User: The target is phenylalanine--tRNA ligase from Petrosaviidae, possibly a single domain of it.

Target sequence: MAEESILGFLQTNEAISDSQQFAASVGIDHSELESVIKSLRGFEIVDAQEFQQDQWFLKDEGKTYAREGSPEVQLFKAVPPEGIAKEELQRKVTPSVFKLGSSWAVKKKWVEIGRQGVSRKVEHVEDKIQVFLQQIENGKVVDEKDLAELKSRKLIEYKPLKGYTLRRGPKLFQRGKRLQRI

Starting minibinder: NRERREFLREFRRFLDWNALIFLRFERRFERLRRRGASREEFEKFFRRLRGFLNIFAENLRKFRRKFRRIFGRD

Modelled complex:
Amino acid sequence: MAEESILGFLQTNEAISDSQQFAASVGIDHSELESVIKSLRGFEIVDAQEFQQDQWFLKDEGKTYAREGSPEVQLFKAVPPEGIAKEELQRKVTPSVFKLGSSWAVKKKWVEIGRQGVSRKVEHVEDKIQVFLQQIENGKVVDEKDLAELKSRKLIEYKPLKGYTLRRGPKLFQRGKRLQRI
Amino acid sequence: NRERREFLREFRRFLDWNALIFLRFERRFERLRRRGASREEFEKFFRRLRGFLNIFAENLRKFRRKFRRIFGRD
Repeated sequence: MAEESILGFLQTNEAISDSQQFAASVGIDHSELESVIKSLRGFEIVDAQEFQQDQWFLKDEGKTYAREGSPEVQLFKAVPPEGIAKEELQRKVTPSVFKLGSSWAVKKKWVEIGRQGVSRKVEHVEDKIQVFLQQIENGKVVDEKDLAELKSRKLIEYKPLKGYTLRRGPKLFQRGKRLQRI
Repeated sequence: NRERREFLREFRRFLDWNALIFLRFERRFERLRRRGASREEFEKFFRRLRGFLNIFAENLRKFRRKFRRIFGRD
């Protein structure tokens, strides 16, 4: 139960400064911890002050790219160094990768599409889109200029992340009575 | 010595408090066992027990440091 960890920690510490970090440290989902925090606050066993930190989260398409790679990199990898017929390339990738991946790979000047097919304009590419999306999933900071492409492609969204600062409440000494109720 | 008596009283309360918490974990384990809980439910129980044990261990380290400061003078 998450209650035991909160009460145990507050035995020797005056506060839990960030409930998101606390939940991670004890292996508890924050939504489950939140319900316990609200209960303990209602009984005045703890004081809990809510704070909000807005964060970037992956939308569904962004999650797909983080897992599988961006469509432009998938398309590029399907184009051999000697080139490939357009019809053959279409068969090697999904319709979505062909459509989106070719558009972005041409814009980024990685490939050229002509009468003889699709050819590489560079030897290697880096999947920066995938890397940035994985960094956002891991809670890492990404530069604003790099976020701009992710936003424009609708791969990420900005949402509030709620947390709590907990302190000992006036009825904390009733914790022994509460622990015995089970 | 007042400081020593206060430490012993504080440590006694700490032990009593955590004994109640361990009893709750025991009762939780017995409930899971009686109802034939799944492997996932037992794994979740052990993860939460480990999380608490880490907190308990850190709290105990704080008491050991305080003990050394108060009783460890030559």

How does the binder sit?

Expert: It rests two helices against the target. On the first, Trp17, Leu20 and Ile21 meet target Leu179, while Arg24 forms salt bridges with target Glu3 and Glu4. On the second, Ile55 lies against target Phe9, Phe22 and Val26, and Asn59 and Lys62 hydrogen-bond to target Thr12. Every structure and outcome discussed here is computed, not measured.

User: What does Gly51Trp do in the first round?

Expert: It scores far below the starting design and is dropped. Gly51, on the second helix, only grazes target Val26. The variant cannot be placed reliably, perhaps because there is no room for so large a ring.

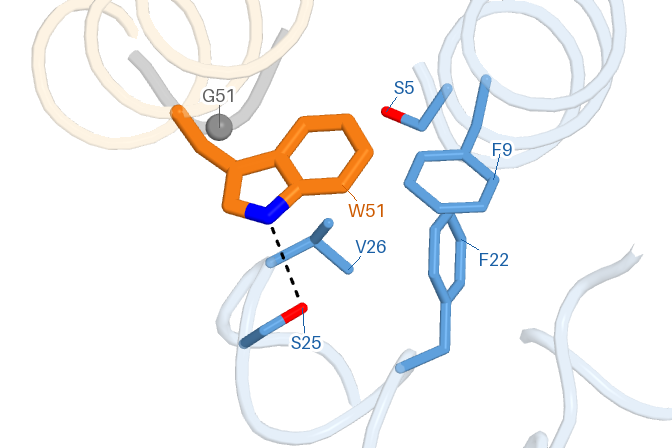
Gly51Trp near target Ser5, Ser25 and Val26, with the old side chain gray, the new one orange and target residues blue. These views use one predicted model apiece and draw its polar contacts as dashes; the text follows the consensus of the predictions, so the two can differ.

User: And Ile21Leu + Glu58Phe?

Expert: The pair comes out far ahead in the prediction and becomes the parent sequence, the base for further edits. Leu21 keeps contact with target Glu4 and trades Leu179 for Leu7. Glu58 has no steady partner, whereas Phe58 meets target Phe9. Binder Trp17 also gains target Leu7, Leu172 and Phe173, though Asn18 loses its hydrogen bond to target Gln11. Better hydrophobic packing is a plausible cause, but the credit cannot be divided.

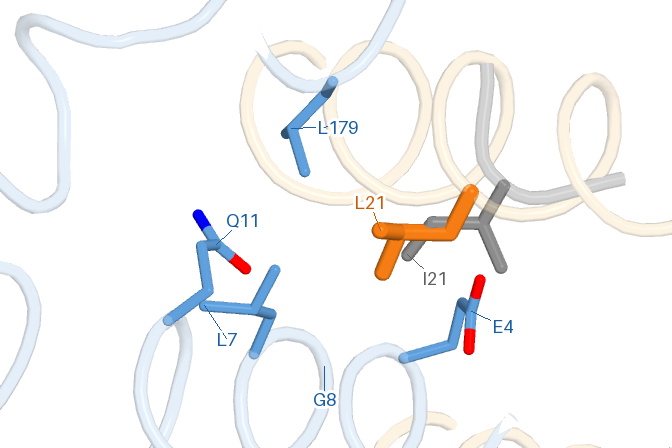
Ile21Leu with target Glu4, Leu7 and Leu179.

User: How does Arg27Met + Ile55Asp fare?

Expert: It scores far below the parent sequence, with no dependable placement. Arg27 only brushes target Leu179 and Gln180, but Ile55 sits against target Phe9, Phe22 and Val26. Burying a charge there is the likelier problem.

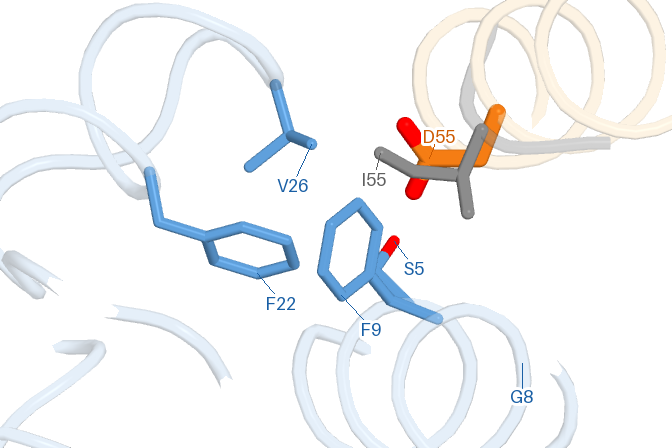
Ile55Asp overlaid on the parent's pose, with target Phe9, Phe22 and Val26.

User: What about Phe14Tyr + Arg24Tyr + Arg27Thr?

Expert: This set falls far behind in the prediction, and its position on the target is uncertain. Phe14 and Arg27 make only glancing contact in the parent. Tyrosine cannot replace Arg24's salt bridges to target Glu3 and Glu4, and its ring may fit poorly, but no edit is tested alone.

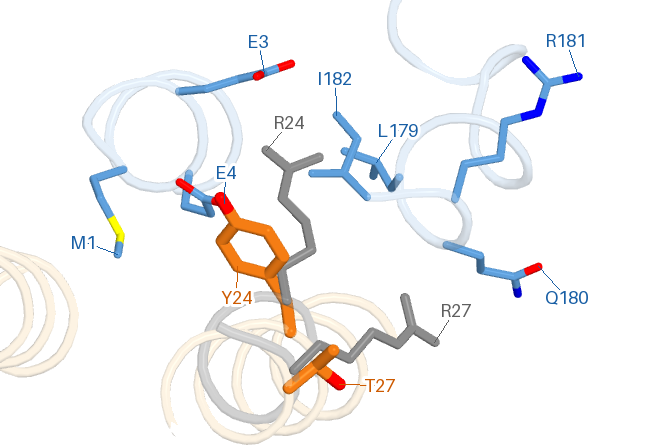
Arg24Tyr + Arg27Thr overlaid on the parent's pose, with target Glu3, Glu4, Leu179 and Gln180.

User: Trp17Asn + Phe25Met + Phe52His?

Expert: The variant scores far below the parent and finds no clear binding mode. Trp17 spans target Leu7, Gln11, Leu172, Phe173 and Leu179, a surface asparagine is too small to cover. Phe25 and Phe52 both flank target Glu4, so replacing them may also contribute.

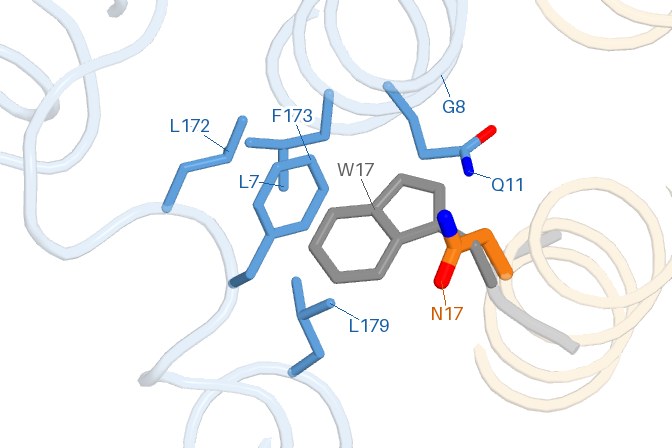
Trp17Asn overlaid on the parent's pose, with target Leu7, Gln11, Phe173 and Leu179.

User: What happens with Ile55Val?

Expert: It scores above the parent sequence and takes its place. Valine retains target Phe9 and Phe22, giving up Val26 and touching Ser5. It is still hydrophobic but one carbon smaller, which may let the second helix settle more comfortably.

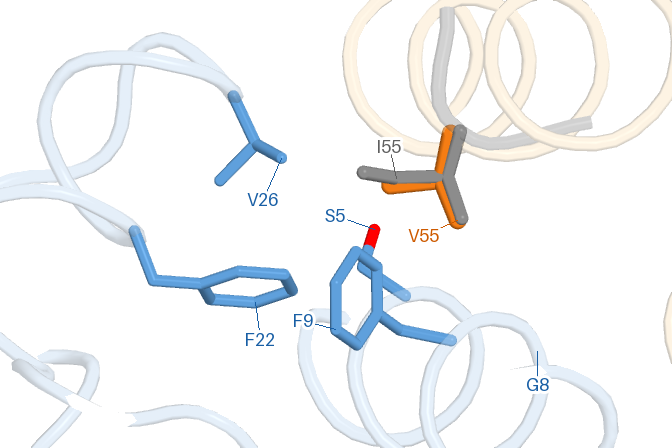
Ile55Val with target Ser5, Phe9, Phe22 and Val26.

User: And Phe25Asn + Lys62Gln?

Expert: They come out far behind in the prediction, with no trustworthy arrangement. In the parent, Phe25 leans on target Glu4 and Lys62 hydrogen-bonds to target Asn13. Glutamine can still form hydrogen bonds, so losing the ring seems the stronger suspect.

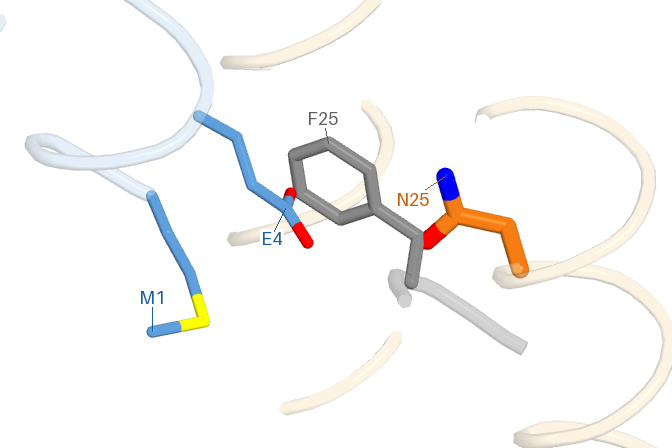
Phe25Asn with target Met1 and Glu4.

User: How about Asn18Tyr + Gly51Leu + Phe52Asn?

Expert: The result scores far below the parent, and its placement is unresolved. Asn18 lies just beside target Gly8, and Gly51 beside target Ser5 and Val26, so larger residues could crowd either spot. The Phe52 ring against target Glu4 also disappears. Crowding at position 51 would agree with the first round.

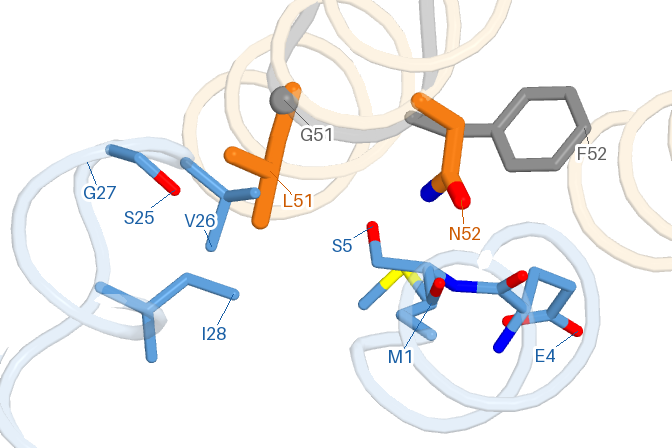
Gly51Leu + Phe52Asn overlaid on the parent's pose, with target Glu4, Ser5 and Val26.

User: What does Arg24Ala + Asn54Arg + Lys62Arg give?

Expert: It scores about level with the parent sequence, which stays. Ala24 still touches target Glu4 but loses the salt bridges. Arg54 adds a hydrogen bond to the backbone of target Ser25, and Arg62 preserves the one to target Asn13. Gains may offset losses, but the salt bridges appear dispensable here, so their loss alone may not explain the Arg24Tyr round.

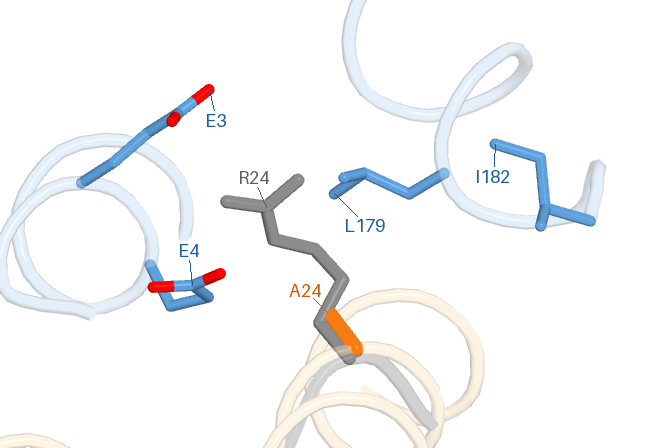
Arg24Ala with target Glu3, Glu4, Leu179 and Ile182.

User: And Arg4Glu + Leu20Tyr + Arg48Tyr?

Expert: This trio comes out ahead in the prediction and becomes the parent sequence. Tyr20 keeps target Leu179 and adds Arg175, which also gains a salt bridge from binder Asp16. Tyr48 keeps target Met1 and Ile28, adds Ala2, and hydrogen-bonds to Glu32 in place of a salt bridge. Position 4 has no steady contact before or after. Tyrosine plausibly suits these partly polar surfaces, though no edit is isolated.

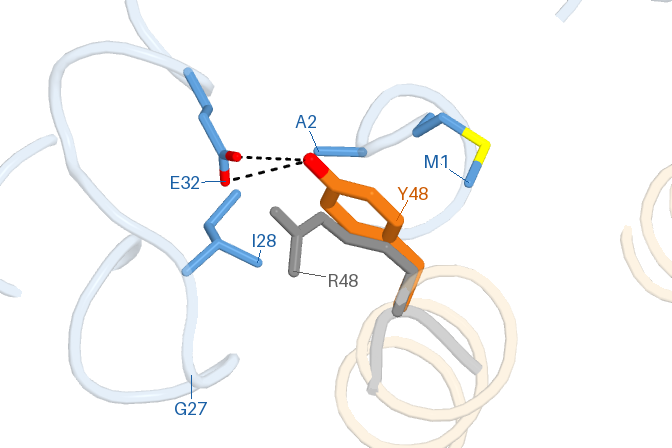
Arg48Tyr with target Met1, Ala2, Ile28 and Glu32.

User: Phe52Arg + Phe63Leu?

Expert: That pair scores far below the parent, leaving no convincing complex. Phe52 lies against target Glu4, with its backbone hydrogen-bonded to target Ser5, and Phe63 covers target Thr12. Arginine might seem a good partner for glutamate, but hydrophobic packing may matter more here. Either edit could be responsible.

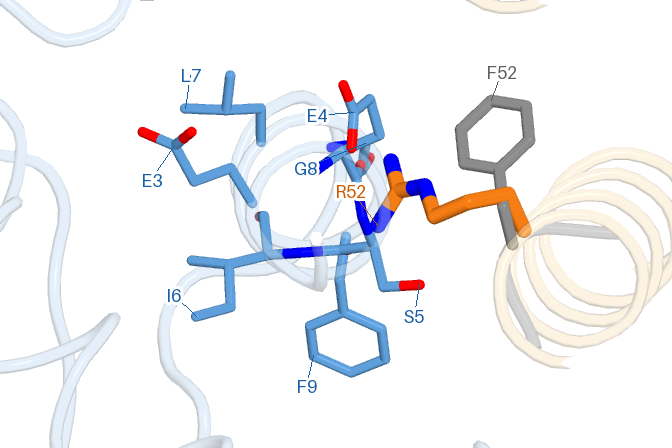
Phe52Arg overlaid on the parent's pose, with target Glu3, Glu4 and Ser5.

User: What about Arg27Phe + Arg28Gln?

Expert: The prediction puts it roughly even with the parent, which is kept. Position 27 moves from skimming target Gln180 to contacting Arg178. Gln28 exchanges a salt bridge with target Glu4 for hydrogen bonds to that residue and the target's Met1 backbone. These first-helix positions seem tolerant.

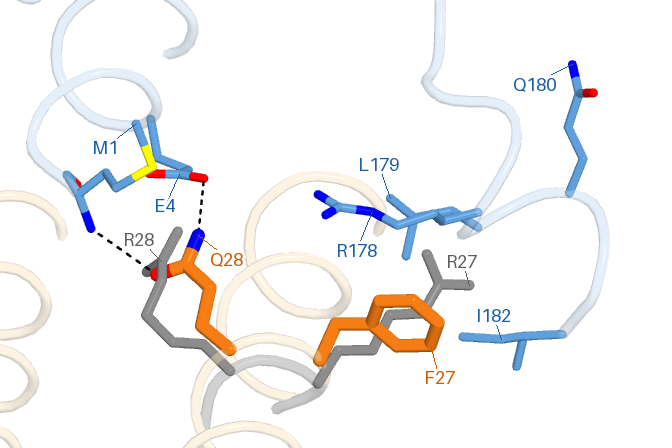
Arg27Phe + Arg28Gln with target Met1, Glu4 and Arg178.

User: How does Phe25Tyr + Val55Asp + Phe58Tyr do?

Expert: It lands far behind in the prediction and cannot be positioned with confidence. Aspartate again brings charge toward target Phe9 and Phe22, the likeliest cause. The hydroxyls added at position 25, by target Glu4, and position 58, by target Phe9, cannot be judged separately.

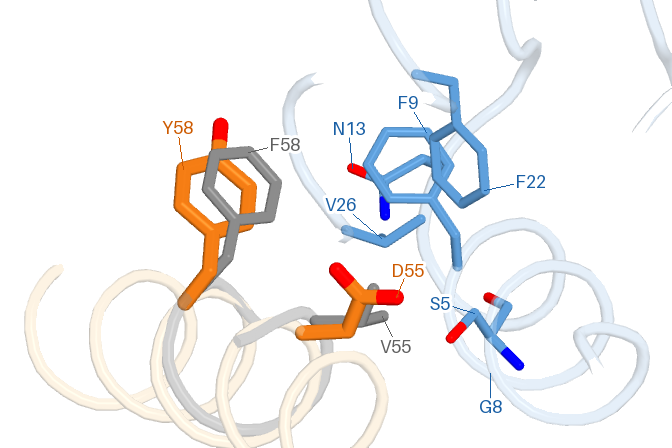
Val55Asp + Phe58Tyr overlaid on the parent's pose, with target Ser5, Phe9 and Phe22.

User: And Leu21Ile + Phe58Glu?

Expert: This reversal of the second round scores far below the parent, with no reliable fit. The parent's Leu21 meets target Glu4 and Leu7, and its Phe58 meets target Phe9. The pair evidently still matters after the later edits, though which member matters more remains open.

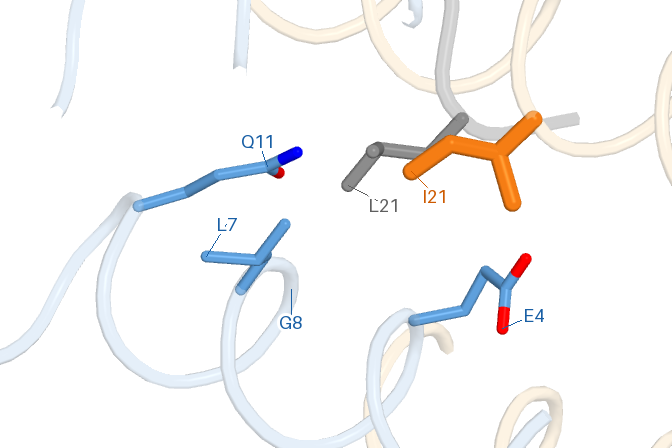
Leu21Ile with target Glu4, Leu7 and Gln11.

User: What does Arg28Leu + Arg47Gln change?

Expert: It scores about the same as the parent and is not carried forward. Leu28 touches target Met1 instead of Glu4 and Ile182. Gln47 loses the salt bridge to target Glu32 but touches Ile28 and hydrogen-bonds to the Gly27 backbone. Binder Lys44 picks up Glu32, which may compensate.

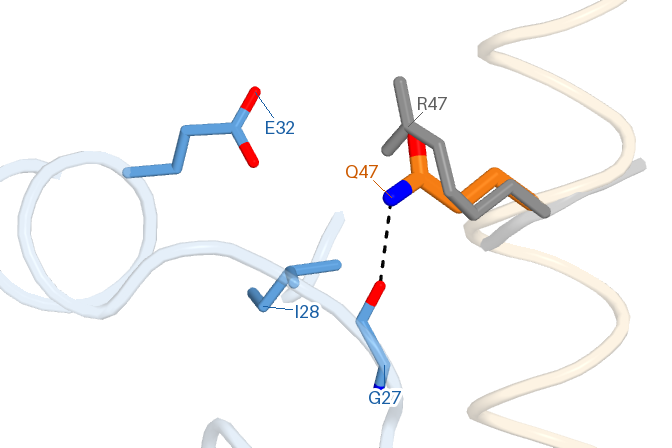
Arg47Gln with target Gly27, Ile28 and Glu32.

User: Which design is best overall?

Expert: The parent from the tenth round, carrying Arg4Glu + Leu20Tyr + Ile21Leu + Arg48Tyr + Ile55Val + Glu58Phe. It scores far above the start, with a confidently predicted interface.

Final sequence: NREEREFLREFRRFLDWNAYLFLRFERRFERLRRRGASREEFEKFFRYLRGFLNVFAFNLRKFRRKFRRIFGRD

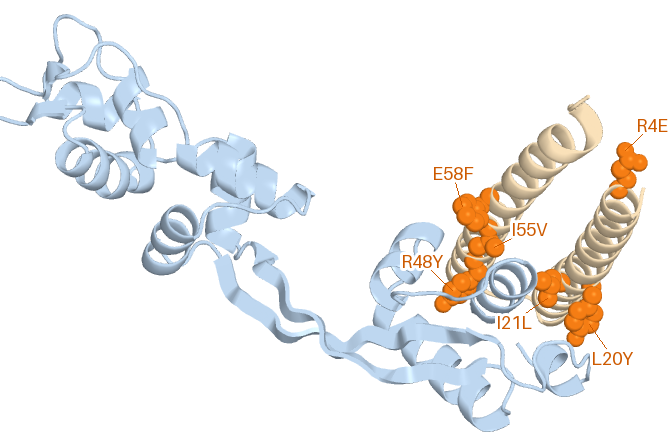
The final complex, with the target pale blue, the binder pale orange and side chains that differ from the start as orange spheres.

User: What does this target want from a binder?

Expert: The predictions favor hydrophobic packing from both helices. On the first, that means a large aromatic at position 17 against target Leu7 and Phe173, leucine at 21, and phenylalanine at 25 by target Glu4. On the second, it means phenylalanine at 52, valine over isoleucine at 55, and phenylalanine at 58 against target Phe9. Tyrosines at 20 and 48 appear to suit the partly polar surfaces around target Arg175 and Glu32, while Asn59 and Lys62 supply hydrogen bonds to target Thr12 and Asn13.

The salt bridges from binder positions 24, 28 and 47 look replaceable. The predictions disfavor bulk at 51, aspartate at 55, and replacing the rings at 17, 25 and 52. Only Gly51Trp and Ile55Val are tested alone, so the other preferences are inferred from combined edits.